A phenylalanine on a beta strand is the only aromatic residue in this site on a bacterial acylphosphatase. The site also includes a methionine, glycine-rich loops and a lone charged residue, an aspartate. The binder was a 125-residue nanobody. All structures and binding effects described here were inferred by computation, and none was observed experimentally.

Target sequence: MPTIATRRYLISGMVQGVGFRWFTQAEGNRLGVSGWVRNLPSGQVEAVARGTASQLDAFESMLRQGPDGAFVTDLHFSENSDDLTGLTSFEIRS

Starting nanobody: EVQLVESGGGLVQPGGSLRLSCAASGVTGSVLAMGWFRQAPGKGREFVATHILKRGIERTNYADSVKGRFTISRDNAGNSVYLQMNSLRAEDTAVYYCLFVIQDRRYGGRLVEYWGQGTQVTVSS

Modelled complex:
């Protein structure tokens, strides 16, 4: 069976107010990745995502690209993941 | 090195207008995005407006709280960005920061964020 992992992403740049959270939700659901995304007070976007390494690599590639209205300047992740029990889809949180 | 200087802040009554300016110097590359953020007392920095050039297409975006009241624009040279703020409200009180994203030749064409030092806008009767 493929190994399931959880990653926490911090995305920097012009990433808030540009449709980034909607883009992230759509790509997560399309790729079969479960988790959530929110805006941080720092101006960054935070995403926590659960899937196979292959799914998460594809997800990360889409985050680095972002929607047409965004400019991603940096992306950092860690595998210091929390409880995603019960999530079967990708959602936006506040 | 790139430096951003904001100006145009000040004290204004509710319903008034201000125009913020942000001028970049030392640019050695392509300016791909410009924006305005603000930080009210006791709050995090929040998005206000962006002007983005991506794949030759210019796009603007605004926070819902400022749509219809604020307008972002830039000069023809692309090294200055402006924020026209109309119908100002008390909740618009904040330090306003500009941000440029530059594909900077000094860093091998990497995208670099440059922030201004901020200009105070105070809306009070």
């Amino acid at each position: 069976m493929p190994t399931i992992a959880t990653r926490r992403y911090l995305i920097s740049g012009m990433v808030q107010g540009v449709g980034f959270r909607w883009f992230t939700q759509a790509e997560g659901n399309r790729l079969g990745v479960s988790g959530w995304v929110r805006n941080l007070p720092s101006g960054q976007v935070e995403a926590v995502a659960r899937g196979t390494a292959s799914q998460l690599d594809a997800f990360e590639s889409m985050l680095r690209q972002g929607p047409d209205g965004a400019f991603v300047t940096d992306l950092h992740f860690s595998e210091n993941s929390d409880d995603l029990t019960g999530l079967t889809s990708f959602e936006i949180r506040s | 090195e790139v430096q951003l200087v904001e100006s145009g802040g000040g004290l204004v009554q509710p319903g008034g207008s201000l125009r913020l300016s942000c001028a970049a110097s030392g640019v050695t590359g392509s300016v791909l995005a410009m924006g305005w953020f603000r930080q009210a007392p006791g709050k995090g920095r929040e998005f206000v407006a962006t002007h983005i050039l991506k794949r030759g297409i210019e796009r603007t975006n605004y926070a819902d709280s400022v749509k219809g009241r604020f307008t972002i624009s830039r000069d023809n040279a692309g090294n200055s960005v402006y924020l026209q703020m109309n119908s100002l409200r008390a909740e618009d009180t904040a330090v306003y920061y500009c941000l440029f994203v530059i594909q900077d030749r000094r860093y091998g064409g990497r995208l670099v964020e440059y922030w201004g030092q901020g200009t105070q806008v105070t809306v009070s009767s």

Numbering runs sequentially along each chain, without an antibody scheme. In the starting model, the binder's CDR1 lay against target M14 and F71, CDR2 reached those residues and the loop around D68, and CDR3 covered G13, M14 and T73. The framework contributed too: binder R45 made a backbone hydrogen bond with target P41, F47 rested on Q16 and G17, and N61 touched V18.

A script chose the changes. Each step modified the working design, meaning the best one up to that point.

## Step 1: E113L

Binder E113, in CDR3, hydrogen-bonded to the backbone of target G13 and to T73, which it also leaned against. After E113L, the binder was predicted to hold the target more tightly than the starting design did.

L113 gave up the hydrogen bonds and settled against G13, while binder F37 gained contact with target Q16. Glycine leaves its backbone exposed, and leucine probably covered that surface well without the cost of burying a charge. E113L entered the working design.

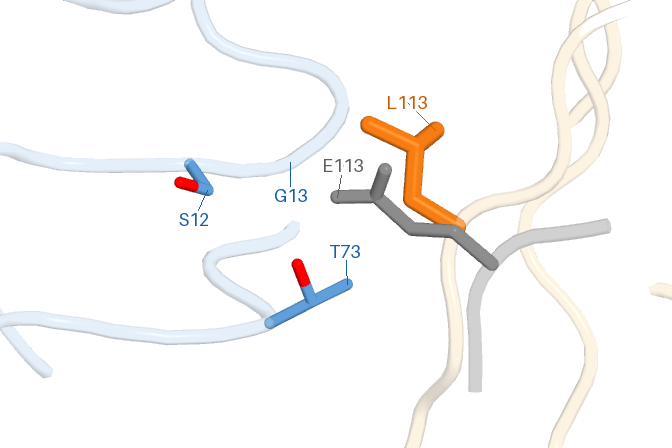
E113L near target S12, G13 and T73, with the old side chain gray, the new one orange and target residues blue. Each close-up shows one of several predicted models, with close polar atoms joined by dashes; the description keeps to bonds found in a majority of the models.

## Step 2: K54R

Binder K54, in CDR2, hydrogen-bonded to the backbone of target P67 and A70 and lay along D68 and F71. The computed verdict on K54R was a severely impaired binder.

The variant could not be placed reliably on the target. Arginine kept the charge, but its broad, flat tip may not have fitted where lysine's compact amine met the backbone carbonyls. K54 stayed.

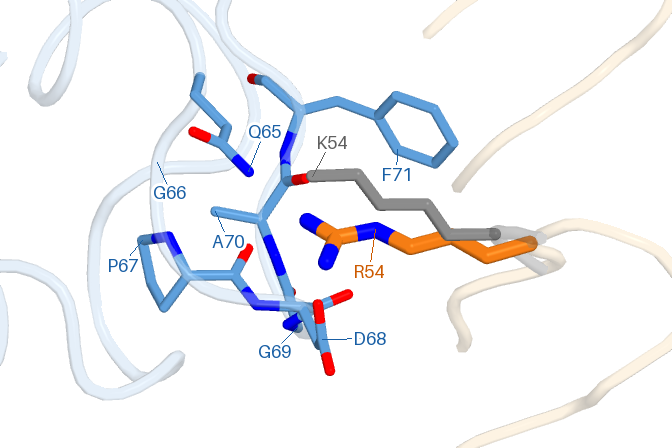
K54R, laid onto the earlier pose, beside the target stretch from Q65 to F71.

## Step 3: R55N

Binder R55, also in CDR2, formed a salt bridge with target D68. Predicted binding with R55N worsened.

N55 made no lasting contact. Binder F47 picked up target V18, but F37 lost Q16. Asparagine is short and neutral, so it presumably had neither the reach nor the charge to pair with the aspartate. The change was dropped.

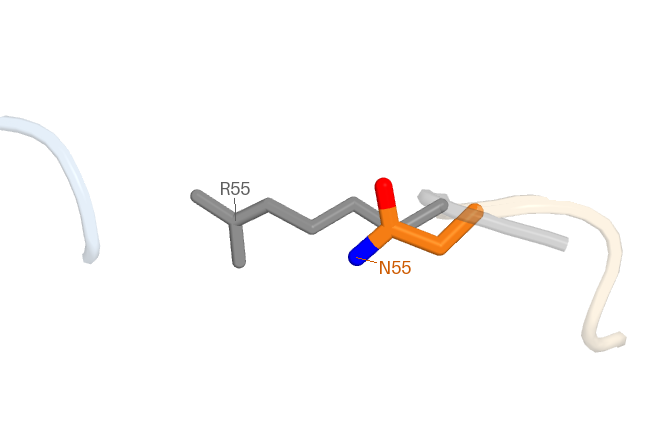
R55N, with the old binder laid onto the new pose and no target residue close enough to draw.

## Step 4: R55D

This change put a negative charge in place of the binder arginine that paired with target D68. Once R55D was made, the binder was expected to grip more loosely than the working design.

D55 did not engage the target either. Binder L113 gained target T73, but F37 lost Q16, and K54 lost both F71 and its bond to A70. Since neutral asparagine had also fared worse, the missing salt bridge was a likelier common cause than repulsion. R55 remained.

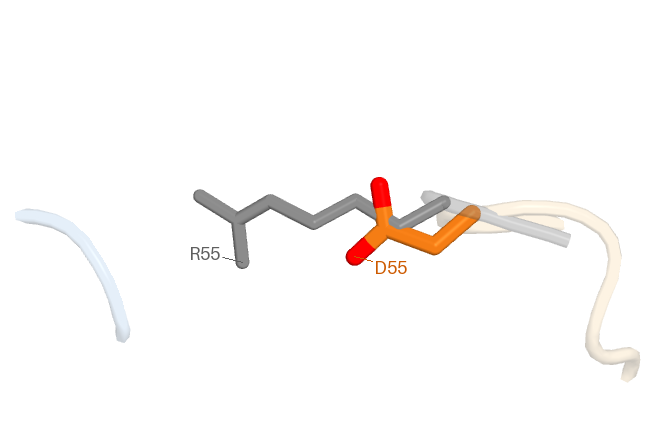
R55D, with the old binder laid onto the new pose and no target residue near enough to show.

## Step 5: G35D

Binder G35, in CDR1, only grazed target M14. When G35D was applied, the modelled interaction weakened drastically.

No dependable pose emerged. The glycine may have been valuable for the room it left, whereas aspartate would push a charged group toward a hydrophobic methionine. G35 was retained.

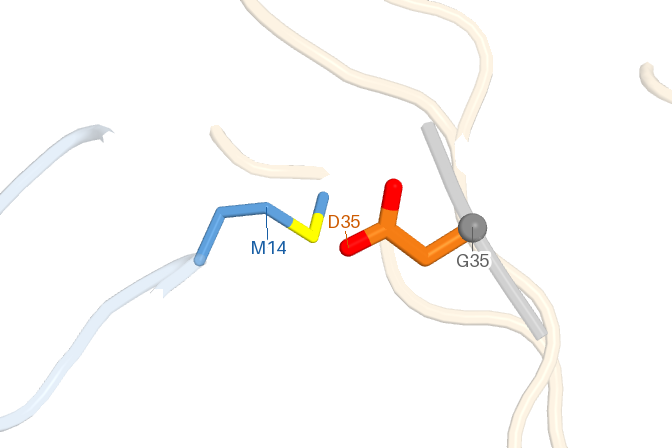
G35D, laid onto the earlier pose, next to target M14.

## Step 6: I52V

Binder I52, in CDR2, rested against target M14 and F71. As for I52V, the binder ended up with about the same predicted binding as before.

V52 kept F71 and exchanged M14 for G69, and binder L113 gained target T73. Valine is also hydrophobic and beta-branched, and in these surroundings the gains and losses apparently cancelled. The working design kept I52.

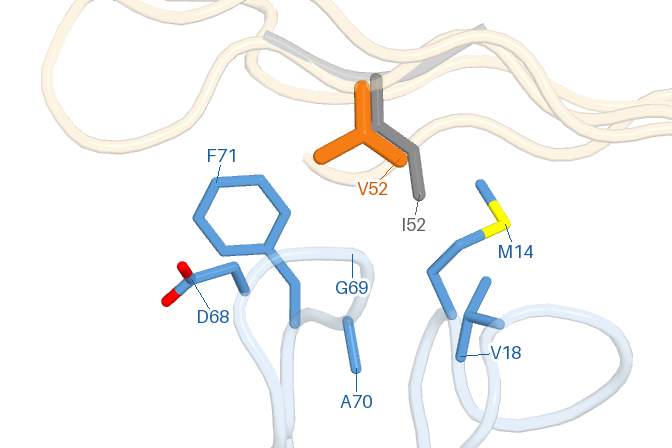
I52V among target M14, V18, D68, G69, A70 and F71.

## Step 7: R59S

Binder R59, in CDR2, lay against target D68, though the salt bridge of the starting model was absent in the working design. After R59S, the binder was predicted to hold on more loosely.

S59 hardly reached D68. Binder F47 gained target V18, while F37 lost Q16 and K54 lost F71. A long, positive side chain probably suited the acidic loop even without a formal salt bridge, so R59 stayed.

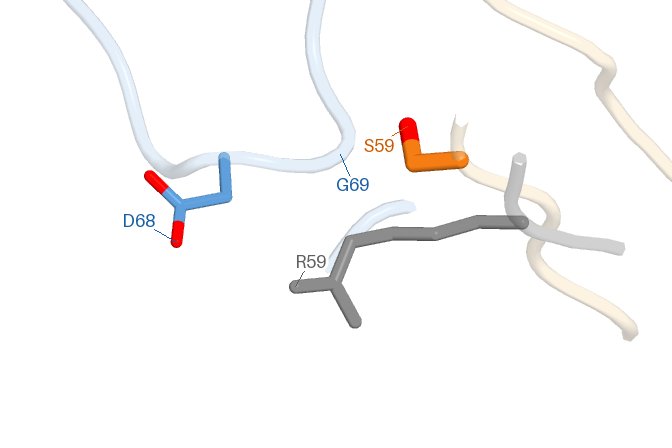
R59S beside target D68 and G69.

## Step 8: K54S

Here a small polar residue replaced the binder lysine that bonded to the backbone of target P67 and A70 and touched D68 and F71. The predicted verdict on K54S was a much poorer binder.

There was no trustworthy placement to inspect. Serine was presumably too short to reach the loop. Together with the arginine result, this suggested that lysine's length and tip shape both mattered. The change was discarded.

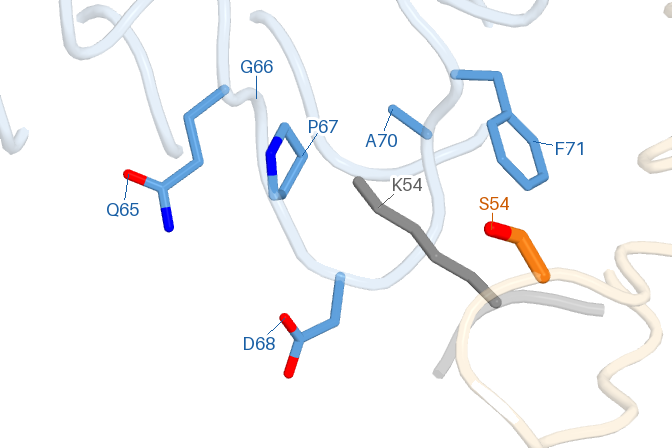
K54S, laid onto the earlier pose, near target Q65, G66, P67, D68, A70 and F71.

## Step 9: L53S

Binder L53, in CDR2, made only glancing contact with target F71. Computed binding with L53S held about level.

S53 was just as marginal, and binder L113 gained target T73. Despite lying between two engaged residues, this side chain seemed to contribute little. The change was not carried forward.

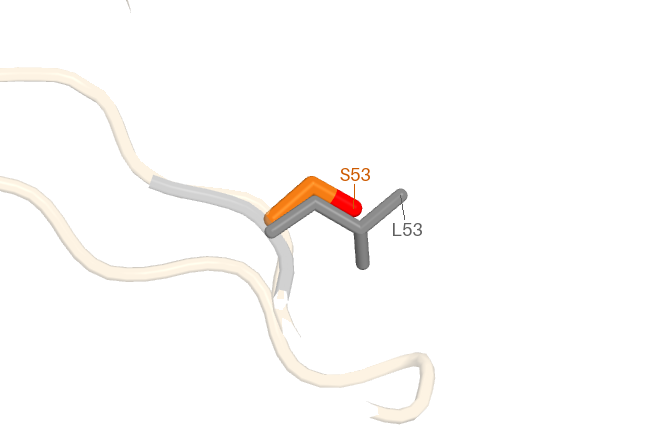
L53S, with no target residue close enough to draw.

## Step 10: L113F

Binder L113, introduced in the first step, sat against target G13. Once L113F was made, the binder was expected to grip far more loosely.

The modelling did not settle on a convincing complex. Hydrophobicity alone was evidently insufficient, and a large, rigid ring may have crowded the target's strands. L113 stayed.

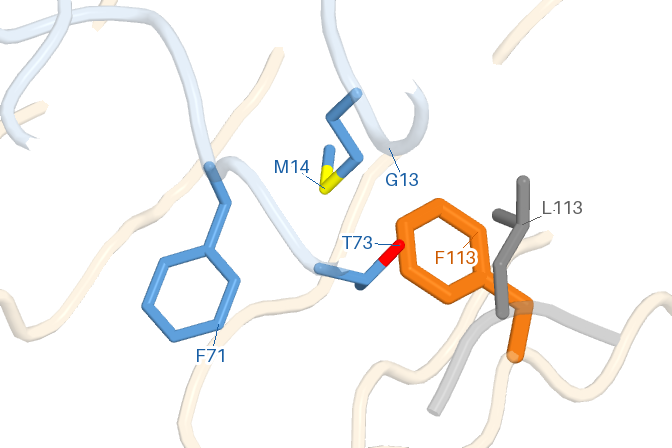
L113F near target G13, M14, F71 and T73.

## Step 11: A33V

Binder A33, in CDR1, touched both target M14 and F71. When A33V was applied, the predicted association weakened sharply.

No reliable binding arrangement was found. Alanine's methyl group probably filled the available space already, leaving no room for valine's branches. The change was rejected.

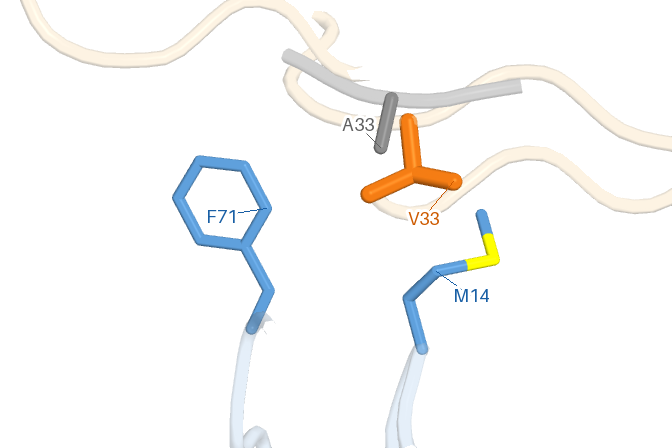
A33V, laid onto the earlier pose, beside target M14 and F71.

## Step 12: A33I

This change put isoleucine at the same binder position, where alanine met target M14 and F71. As for A33I, the binder ended up far worse in predicted binding.

Its pose was likewise uncertain. Both replacements were larger and beta-branched, which pointed to a steric limit despite the hydrophobic surroundings. A33 was kept.

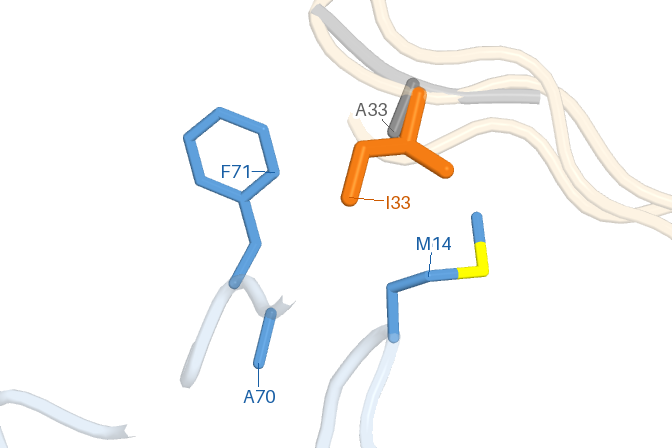
A33I, laid onto the earlier pose, near target M14, A70 and F71.

## Step 13: L32F

Binder L32, in CDR1, leaned on target F71. After L32F, the modelled binder held on more loosely than the working design.

F32 still touched F71, but the pose shifted. Binder F37 moved from target Q16 to M14 and V18, F47 gained a backbone hydrogen bond with G17, and V101 lost M14. The bigger ring may have nudged the binder into a poorer overall fit that the new contacts could not offset. L32 remained.

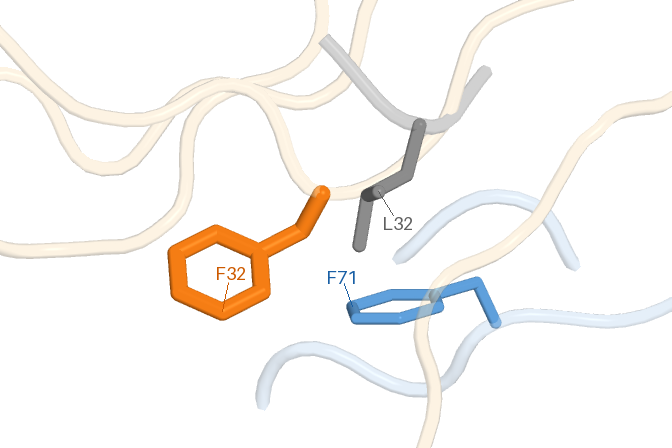
L32F beside target F71.

## Step 14: V112T

Binder V112, in CDR3, just brushed target T73. The computed verdict on V112T was an equivalent binder.

T112 brushed T73 too, and no other contacts changed. Swapping a methyl for a hydroxyl probably mattered little at so peripheral a position. The working design kept valine.

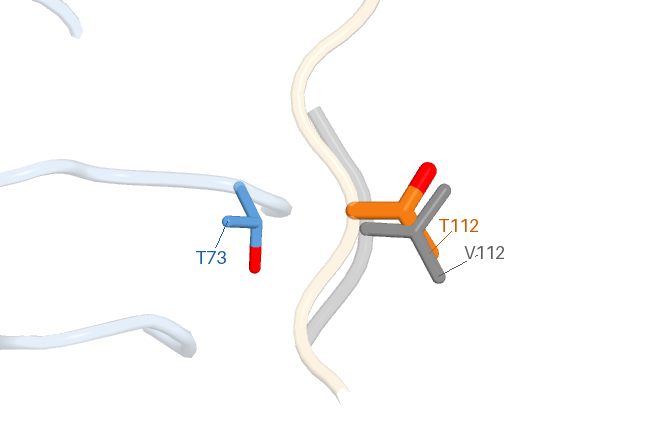
V112T near target T73.

## Step 15: L113T

Threonine replaced the binder leucine that covered target G13. Predicted binding with L113T worsened greatly.

The variant found no well-defined position on the target. Threonine may have been too short to cover G13 or to restore the original glutamate's hydrogen bonds. With phenylalanine also disfavored, the spot appeared to need a side chain of about leucine's reach and bulk. L113 was retained.

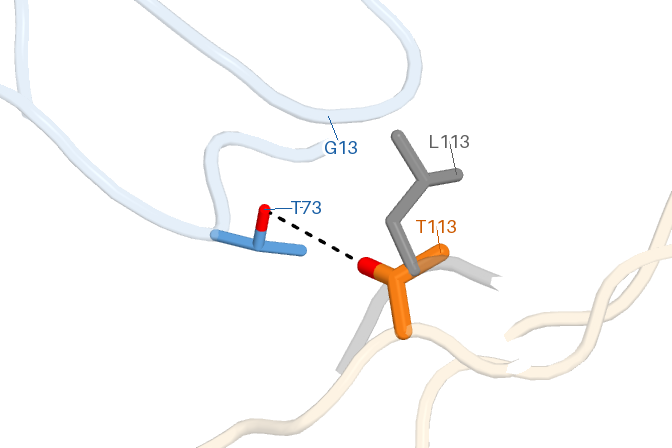
L113T beside target G13 and T73.

## Step 16: L111E

Binder L111, in CDR3, lay across target F71 and T73. Once L111E was made, the binder was expected to grip less tightly.

E111 touched the same residues, but the binder moved. As with L32F, binder F37 traded target Q16 for M14 and V18, F47 bonded to the G17 backbone, and V101 lost M14. Binder K54 also lost its bond to target A70. A carboxylate was probably a poor neighbor for the aromatic ring, and the change was dropped.

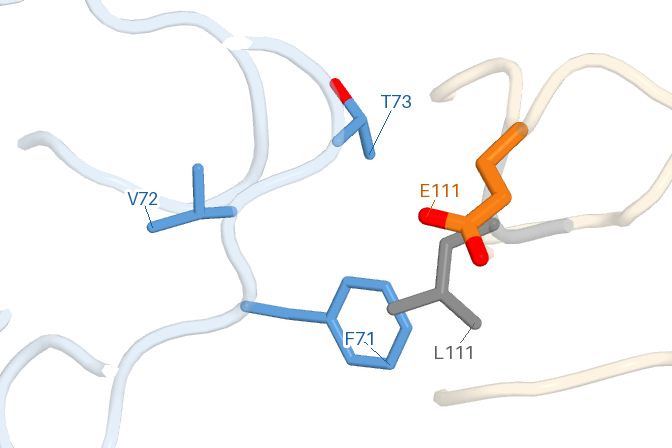
L111E next to target F71, V72 and T73.

## Step 17: T50S

Binder T50, in CDR2, was in contact with target M14. When T50S was applied, the predicted interaction strengthened.

S50 still touched M14, while binder V101 lost its contact with that methionine, so the contacts did not explain the gain. Removing a methyl group may have eased crowding around M14. T50S joined E113L in the working design.

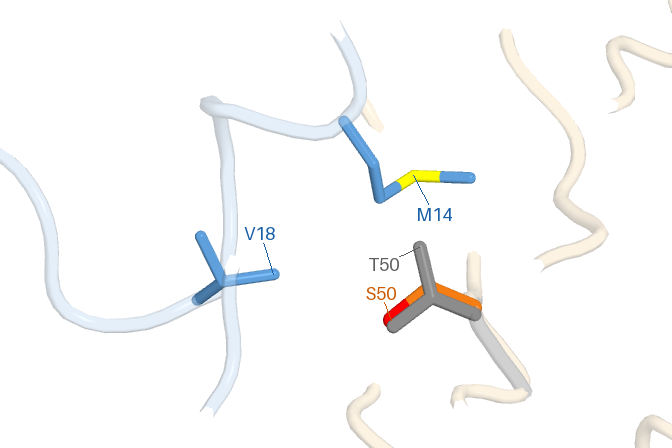
T50S near target M14 and V18.

## Step 18: I52V

With S50 in place, binder I52 touched target M14, G69 and F71. As for I52V in this setting, the binder ended up with better predicted binding than the working design.

V52 kept G69 and F71 and let go of M14. Binder K54 added a hydrogen bond to the backbone of target Q65, and R59 regained its salt bridge with D68. The same change had been neutral alongside T50, so trimming both positions may have let CDR2 sit better against the target loop. I52V was carried forward.

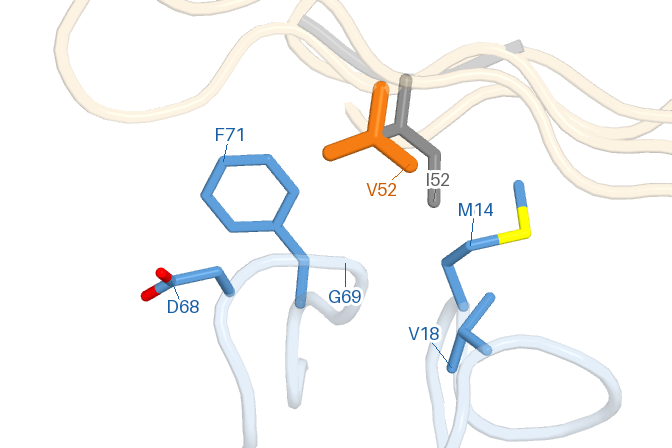
I52V among target M14, V18, D68, G69 and F71.

## What this target wants from a binder

The best design carried E113L+T50S+I52V. It was predicted to bind far better than the starting nanobody, although confidence in its modelled interface was only moderate.

Final sequence: EVQLVESGGGLVQPGGSLRLSCAASGVTGSVLAMGWFRQAPGKGREFVASHVLKRGIERTNYADSVKGRFTISRDNAGNSVYLQMNSLRAEDTAVYYCLFVIQDRRYGGRLVLYWGQGTQVTVSS

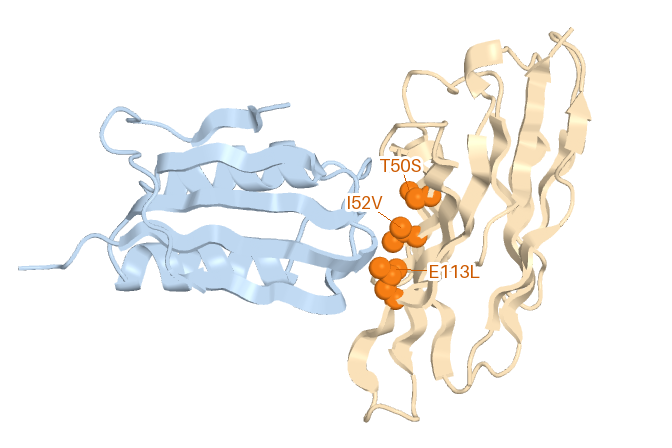
The final complex, with the target pale blue, the binder pale orange and side chains that differ from the start as orange spheres.

Around target M14 and F71, the predictions favored compact binder residues: alanine at 33, glycine at 35, serine at 50 and, given that serine, valine at 52. Leucine was preferred at binder 32 and 111 beside F71, and at 113 over G13 and T73. Binder L99, V101 and the framework residues F37, R45 and F47 also made contacts, but were never varied.

At the target's D68 loop, the predictions favored long, positive side chains: lysine specifically at binder 54 for the backbone carbonyls, and arginines at 55 and 59 for the aspartate. Binder positions 53 and 112 each tolerated the polar replacement tried.

The computed results argued against added bulk at binder 32, 33 and 113, a short polar residue at 113, acidic residues at 35 and 111, and replacing the basic residues that faced the D68 loop.